An isoleucine on a short stretch of helix is the landmark of this binding site. With a nearby leucine, phenylalanine and valine, it forms a greasy patch bordered by charged side chains. The target is a Cro/CI family transcriptional regulator from Acidithiobacillus, possibly just one domain of it, and the binder is a helical miniprotein of 87 residues. All structures here were predicted, and every effect on binding was read from their interface scores rather than measured.

Target: MEPTPSLLLALQIAGSQRALAKLAGVSQPAVHKWVKGLSSPGLKASVQIERATNGAVRCSDLRPDIFGPPDTTPGTGPIKPSQLPLHRRNHDHE

Starting binder: SSVIRDIIRFAVSISVSEARRNYEYLDRRLREIMASKASASLRRRAAEIRRVVSRMLSAIEAAGDAGAASDDDMRELERLLVELNRQ

The predicted pose of the binder on its target:
């Protein structure tokens, strides 16, 4: 099974499986299982990934079963640890 | 804000003082649900969540470490969140 696009983006941002493990607060074997599609990040790891990527990777995209469907309204995601909106400028969007 | 968001905010607190503040807010929200006209199923779910998060805060405060909640309690909380989202 393929890993989700959001997980692959998190891996790209972190730069390696070891770095992603450090960001997410898990072991590298756990990340290896994620990359192989054998498991998914848990509650804490998913939020840590969102925090470490400054919201570029959302915990609700990694685990919609835990966090609910993605909310299309900006700033209503489950938790924003930095509390710094990345996109008050014209980076992305809408 | 939804109670799911409040549960998650507690579960991922990074300090003991943050965990306590988030717990106190969450506990009030869960008590409100338990006293409300919500379904018996949702009220029972709120009571289950309340027991789990109470154990988590106790472990956090006893250790002085926001990361001290047990893996078993974290997994149980994940299960309860998945079930809550299905309702």
């Amino acid at each position: 099974m393929e890993p989700t696009p959001s997980l692959l983006l998190a891996l790209q941002i972190a730069g390696s499986q070891r770095a992603l493990a450090k960001l997410a607060g898990v072991s590298q074997p756990a990340v290896h299982k994620w990359v192989k599609g054998l498991s998914s990040p848990g509650l804490k790891a998913s939020v840590q990934i969102e925090r470490a990527t400054n919201g570029a990777v959302r915990c609700s995209d990694l685990r919609p079963d835990i966090f609910g469907p993605p909310d299309t309204t900006p700033g209503t995601g489950p938790i924003k640890p930095s509390q710094l909106p990345l996109h008050r400028r014209n980076h992305d969007h809408e | 804000s939804s109670v799911i968001r409040d549960i998650i905010r507690f579960a991922v607190s990074i300090s003991v003082s943050e965990a306590r503040r988030n717990y106190e807010y969450l506990d009030r929200r869960l008590r409100e649900i338990m006293a409300s006209k919500a379904s018996a199923s949702l009220r029972r779910r709120a009571a289950e969540i309340r027991r789990v998060v109470s154990r988590m805060l106790s472990a956090i405060e006893a250790a002085g470490d926001a990361g001290a909640a047990s893996d078993d309690d974290m997994r149980e909380l994940e299960r309860l969140l998945v079930e809550l989202n299905r309702q």

The binder initially used two helices. From helix 1, I8 lay against the target's F67 and I79, A11 against L43, and V12 against V47. From helix 4, M74, E78, L81 and V82 covered the target's L43, its landmark I66 and their neighbors. The binder's E78 hydrogen bonded to the backbone of target L43, and its N85 to that of D65 and I66. All substitutions were made in the binder, each mutant being built on the best design so far, called the reference.

I4M/R5Q left predicted affinity about level, and the reference stayed. Both positions lay on the fringe of helix 1. Methionine grazed target I66 just as isoleucine had, while glutamine gave up the arginine's faint touch on T76. The binder shifted, and its N85 traded a backbone partner, target I66, for P64.

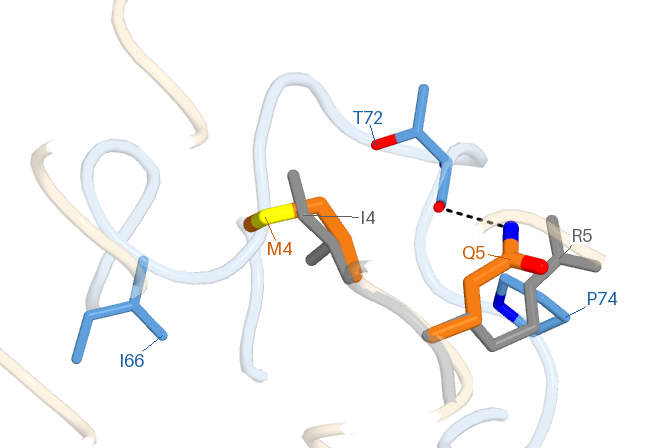
I4M/R5Q near target I66, T72 and P74, with the old binder laid onto the new pose, old side chains in gray, new ones in orange and target residues in blue. Throughout, dashed lines are the polar contacts of just the one model drawn; a bond that most other predictions lack is treated as absent in the text.

R9G/N85K was inferior by the score. Glycine removed a marginal helix 1 contact with target I79 and Q83. The long lysine lay across target D65, I66 and G68, but bonded to the G68 backbone in place of asparagine's partners. As the pose moved, binder L81 lost target I66 and E78 lost G42. That looser fit may explain the result, as may glycine's tendency to weaken helices.

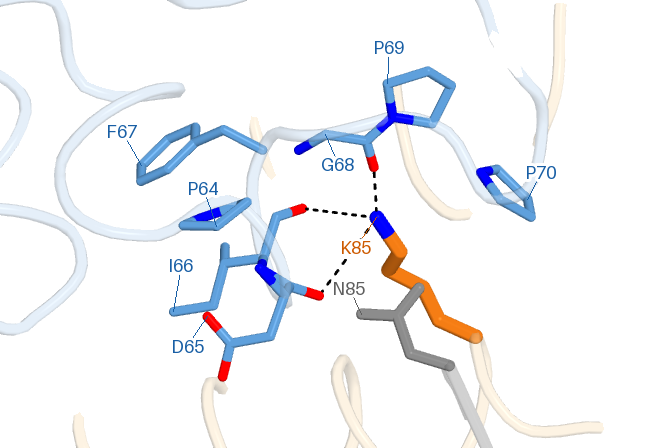
N85K beside the target stretch from P64 to P70.

The calculation disfavored R5E/M74K/V82Q. Glutamate at position 5 had no lasting partner. Glutamine at 82 gained a hydrogen bond to target D65 but left I66, and lysine at 74 abandoned L43 and K44, perhaps repelled by the latter's like charge. The new polar bond apparently could not repay the lost packing.

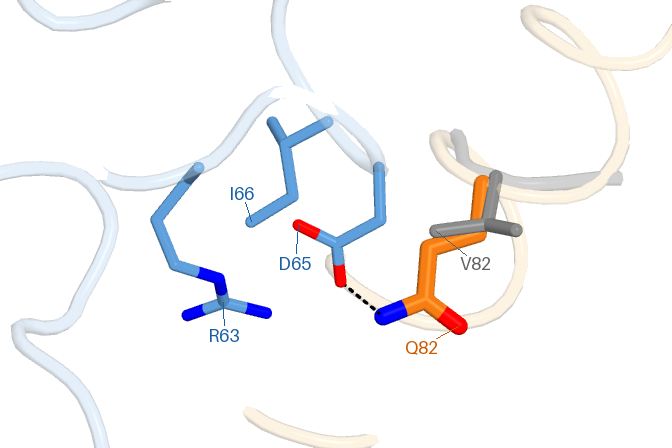
V82Q with target R63, D65 and I66, the old binder laid onto the new pose.

With R9L/E78M, predicted affinity fell sharply. No reliable binding arrangement emerged, so the new contacts were unknown. R9 had only brushed the target, whereas E78 had nestled against G42, L43 and I66. Methionine cannot match a carboxylate as a partner for the L43 backbone, making it the likelier culprit.

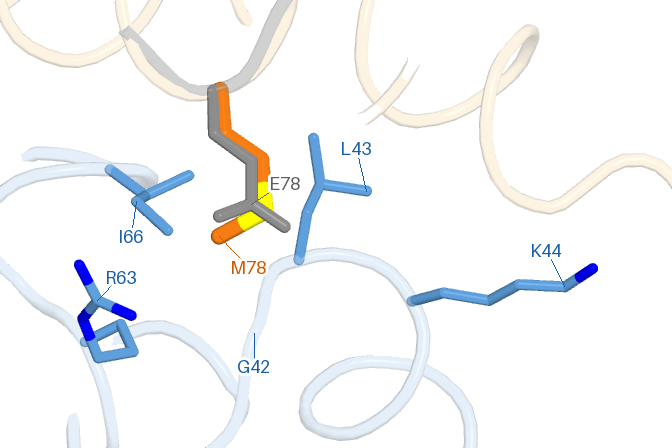
E78M among target G42, L43, K44, R63 and I66, the mutant laid onto the earlier pose.

R9H/V12K/I14L was superior by the score and became the reference. Lysine at 12 kept the contact with target V47 and added a salt bridge to E50, a natural role for a hydrocarbon stem with a charged tip. In the loop after helix 1, leucine settled against target R51, which isoleucine had barely reached. H9 made no stable contact. Either gain could have helped, and the pose also moved.

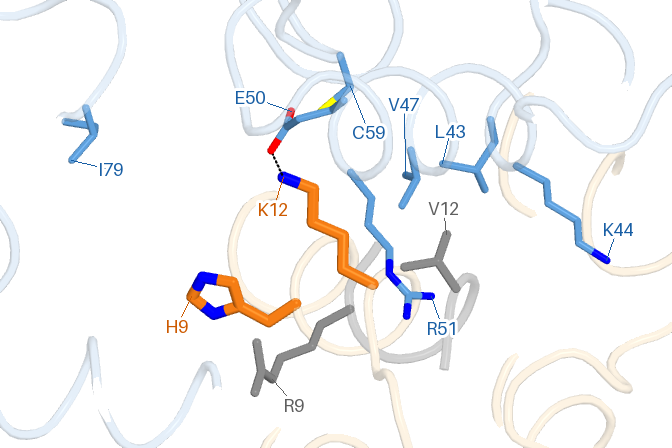
V12K and R9H with target L43, K44, V47, E50, R51, C59 and I79.

M74I/L81F was computed to be strongly unfavorable, and the complex could not be modelled with confidence. Both original helix 4 residues had rested on target L43, with M74 also meeting K44 and L81 meeting I66. The replacements were still hydrophobic, so shape was the probable difficulty: isoleucine branches close to the backbone, and phenylalanine brings a broad, rigid ring.

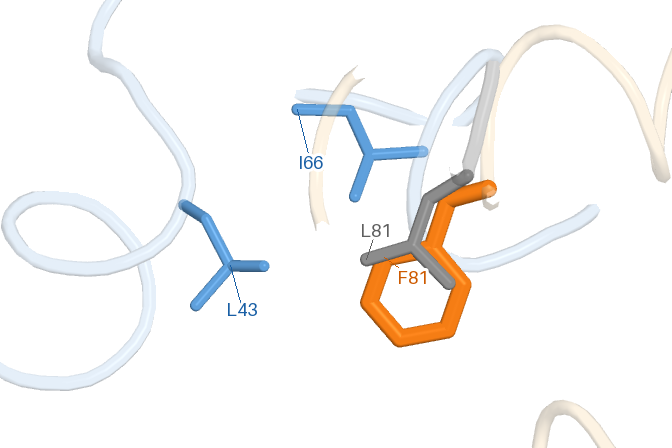
L81F next to target L43 and I66.

I8T/E78I/N85G proved far inferior by the score, with no trustworthy pose. Threonine offered less nonpolar surface for target F67. Isoleucine could supply neither E78's backbone hydrogen bond nor the salt bridge it now made with target R63, and glycine removed the N85 amide. Any of these losses could have mattered.

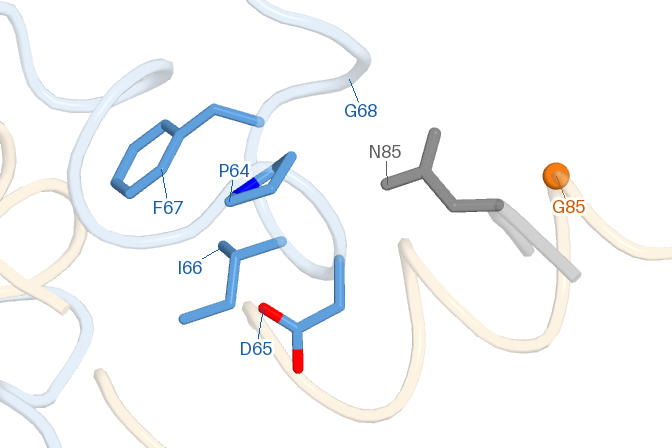
N85G by target residues P64 to G68, the mutant laid onto the earlier pose.

Predicted affinity dropped steeply for L77M/N85E, whose placement on the target was uncertain. L77 in helix 4 had leaned on target L43, and methionine is a more flexible substitute. Glutamate, unlike asparagine, cannot donate hydrogen bonds to backbone carbonyls, and its charge may have sat poorly near target D65.

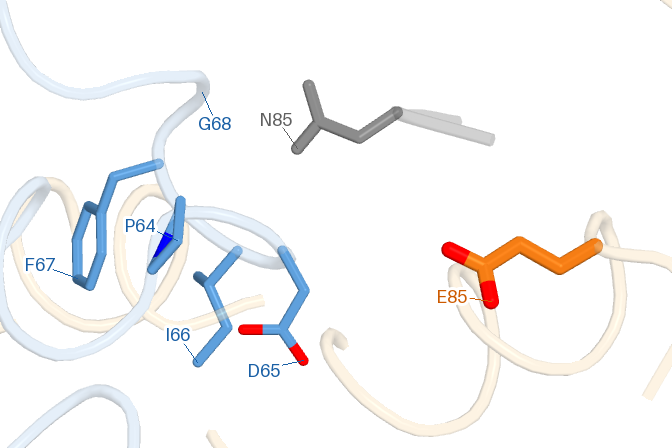
N85E by target residues P64 to G68, the mutant laid onto the earlier pose.

The calculation favored L57F/V82I, and both substitutions were carried forward. Valine at 82 had touched target D65 and I66, while the slightly larger isoleucine packed on I66 alone, plausibly a better nonpolar match. Position 57, in helix 3, had no regular target contact before or after, so any contribution from it was presumably indirect.

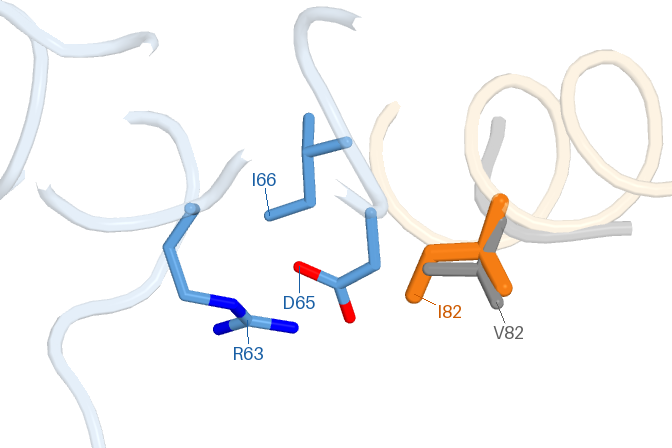
V82I with target R63, D65 and I66.

K12N/I82H was heavily disfavored by the calculation, which found no convincing pose. In the reference, K12 lay along target V47 and C59, paired with E50 and shared a backbone hydrogen bond with R51. Short, neutral asparagine could not form that ion pair, while histidine put a polar ring where isoleucine had met target I66.

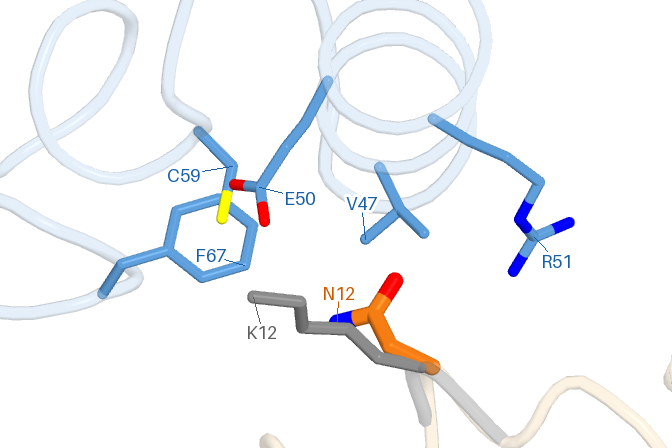
K12N near target V47, E50, R51, C59 and F67, the mutant laid onto the earlier pose.

I8T/K12A brought a large fall in predicted affinity. Threonine still touched target F67, and alanine retained V47 and the R51 backbone bond, but the contacts with E50 and C59 disappeared. The binder also shifted: its D71 lost a salt bridge to target K44, L81 left L43, and N85 exchanged I66 for P64. Trimming helix 1 seemed to unsettle helix 4 too.

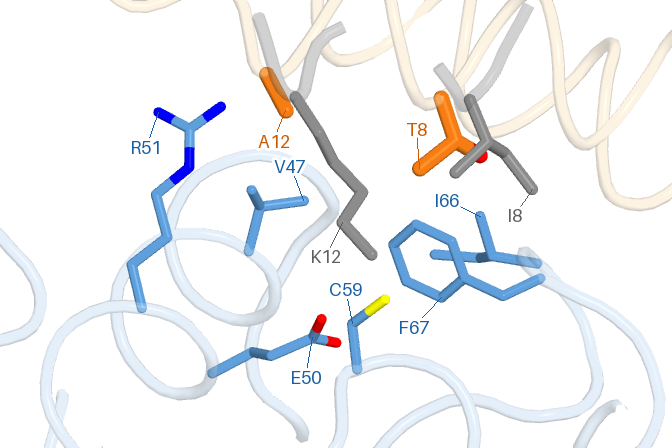
I8T/K12A with target V47, E50, R51, C59, I66 and F67.

By the score, I8L/I82M was markedly inferior. Leucine still met target F67 and methionine still met I66, although the pose moved. The contacts alone did not explain the drop, but isoleucine's particular shape may have mattered at one or both positions.

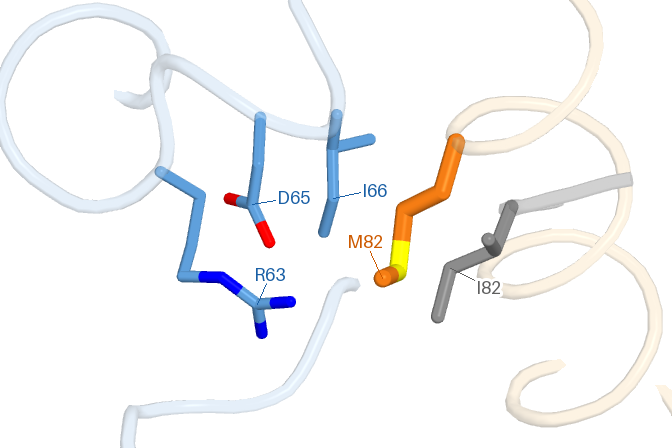
I82M with target R63, D65 and I66.

For L14V/L81I, the computed effect was highly unfavorable. Valine stayed against target R51, but isoleucine at 81 held only I66, where leucine had also reached L43. Binder N85 lost its bond to the I66 backbone as the pose changed. Moving the side chain's branch inward may have left it unable to span the patch.

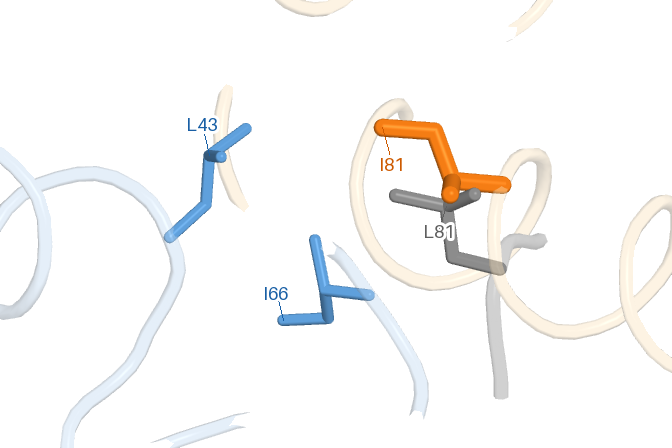
L81I next to target L43 and I66.

K12V/L14Q/E78L sent predicted affinity far down and yielded no dependable complex. It removed the charges that had paired with target E50 and R63, and made the residue lying on R51 polar. Valine at 12 had been workable in the starting binder, so suspicion fell more on the other substitutions, especially the loss of glutamate.

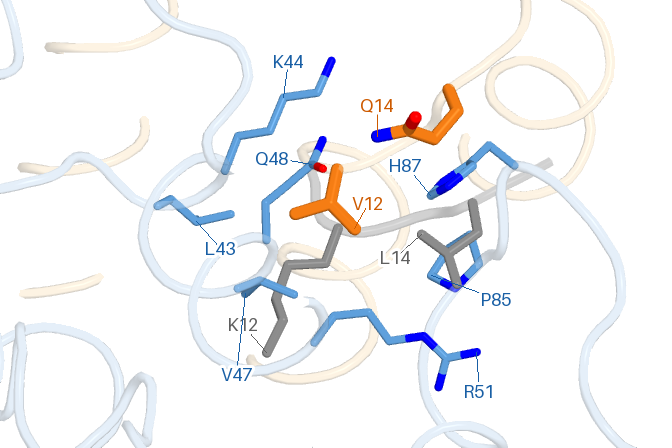
K12V and L14Q with target L43, K44, V47, Q48, R51, P85 and H87.

E78N/I82V was also strongly disfavored, with the calculation unable to place the binder confidently. Valine at 82 had packed on target I66 in earlier designs, which pointed toward E78N without isolating it. Asparagine is polar, but it probably lacked the reach and charge to link the target's L43 backbone with R63.

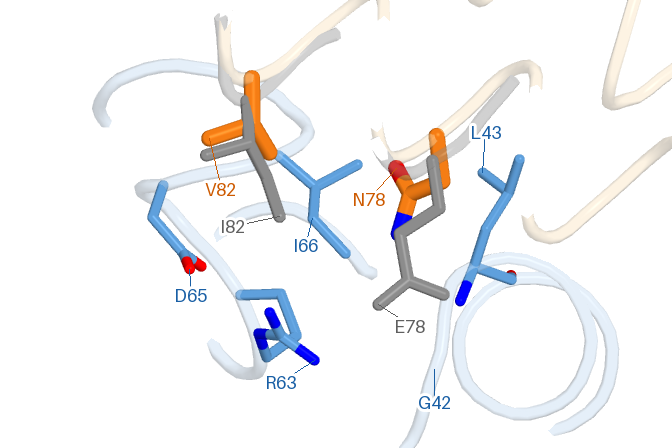
E78N/I82V with target G42, L43, R63, D65 and I66, the mutant laid onto the earlier pose.

Predicted affinity rose with I49V/M74H, making it the new reference. Histidine rested on target L43 and K44 as methionine had, in a shifted pose, and position 49 in helix 3 stayed clear of the interface. A flat, largely neutral ring may suit this boundary between grease and charge, but the contacts revealed no clear cause.

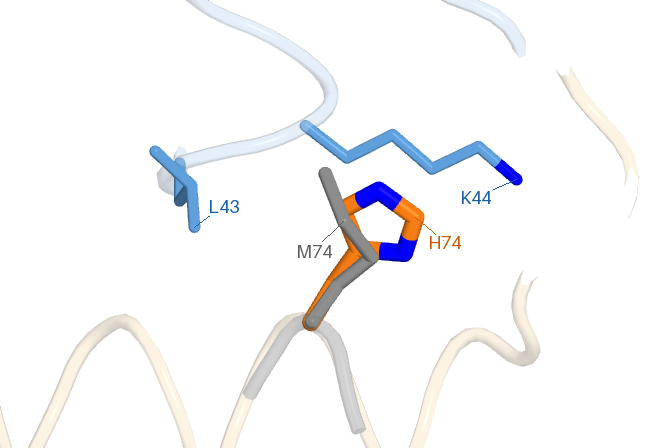
M74H beside target L43 and K44.

K12E/I82S came out much inferior by the score and lacked a credible pose. Glutamate replaced the partner of target E50 with a like charge, inviting repulsion. Small, polar serine had little to offer target I66 in place of isoleucine.

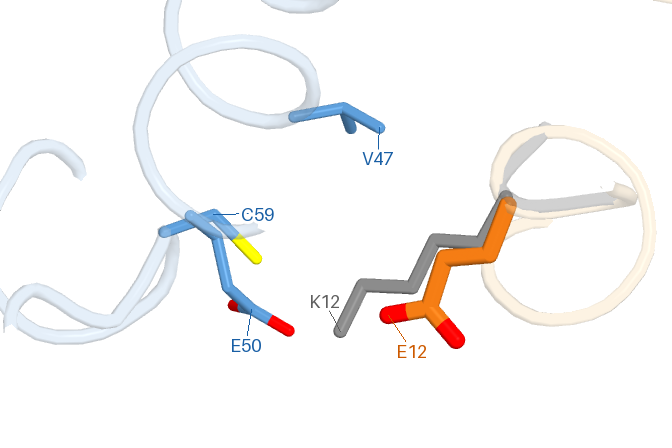
K12E near target V47, E50 and C59, the mutant laid onto the earlier pose.

L77F/N85D was computed to be very unfavorable, leaving the binding geometry unresolved. Phenylalanine may have crowded target L43, where leucine had fitted. Aspartate has nearly the shape of asparagine but no amide to donate to the backbone of target D65 and I66, so it may have shared glutamate's problem at this position.

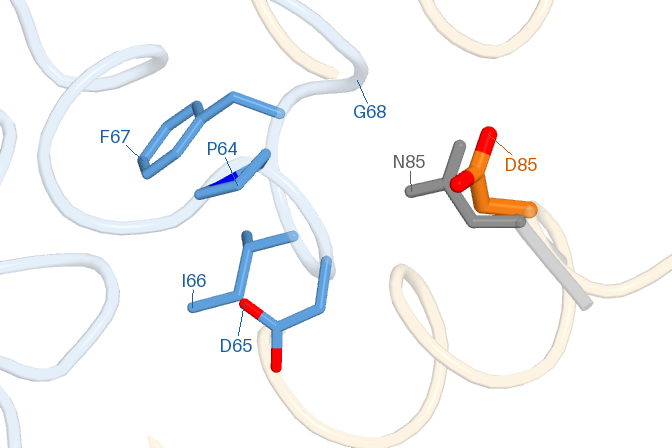
N85D by target residues P64 to G68, the mutant laid onto the earlier pose.

The best design overall combined R9H/V12K/I14L, L57F/V82I and I49V/M74H. It was far superior to the start by the score, and its interface was predicted with confidence.

Final binder: SSVIRDIIHFAKSLSVSEARRNYEYLDRRLREIMASKASASLRRRAAEVRRVVSRMFSAIEAAGDAGAASDDDHRELERLLIELNRQ

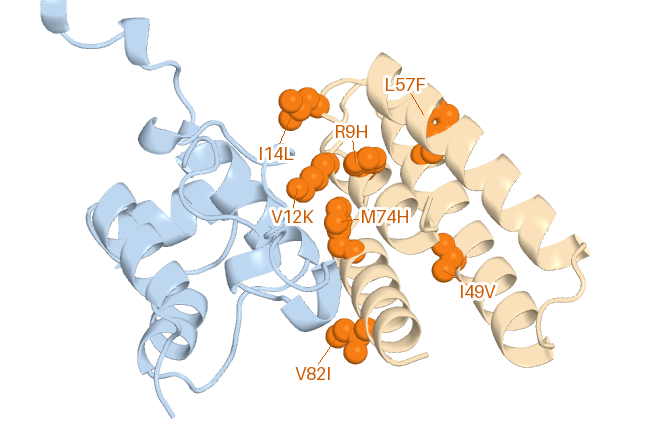
The whole final complex, with the target in pale blue, the binder in pale orange and side chains that differ from the start as orange spheres.

Against this target, the predictions favor closely fitted aliphatic side chains over the greasy patch: binder I8 on F67, L77 on L43, L81 across L43 and I66, and I82 on I66. At the edges, they favor L14 against target R51 and H74, or the earlier methionine, against L43 and K44. Polar groups belong where the target offers a specific partner: binder K12 for E50, D71 for K44, E78 for both R63 and the L43 backbone, and the N85 amide for the backbone of D65 and I66.

The calculations argue against replacing E78, putting a charge at 85, shortening K12 or reversing its charge, and using polar residues at 82 or aromatic ones at 77 and 81. Even mutants that merely swapped leucine and isoleucine, or used methionine or valine instead, could fare badly over the patch. Because substitutions always came in groups, these preferences for individual positions remain inferences.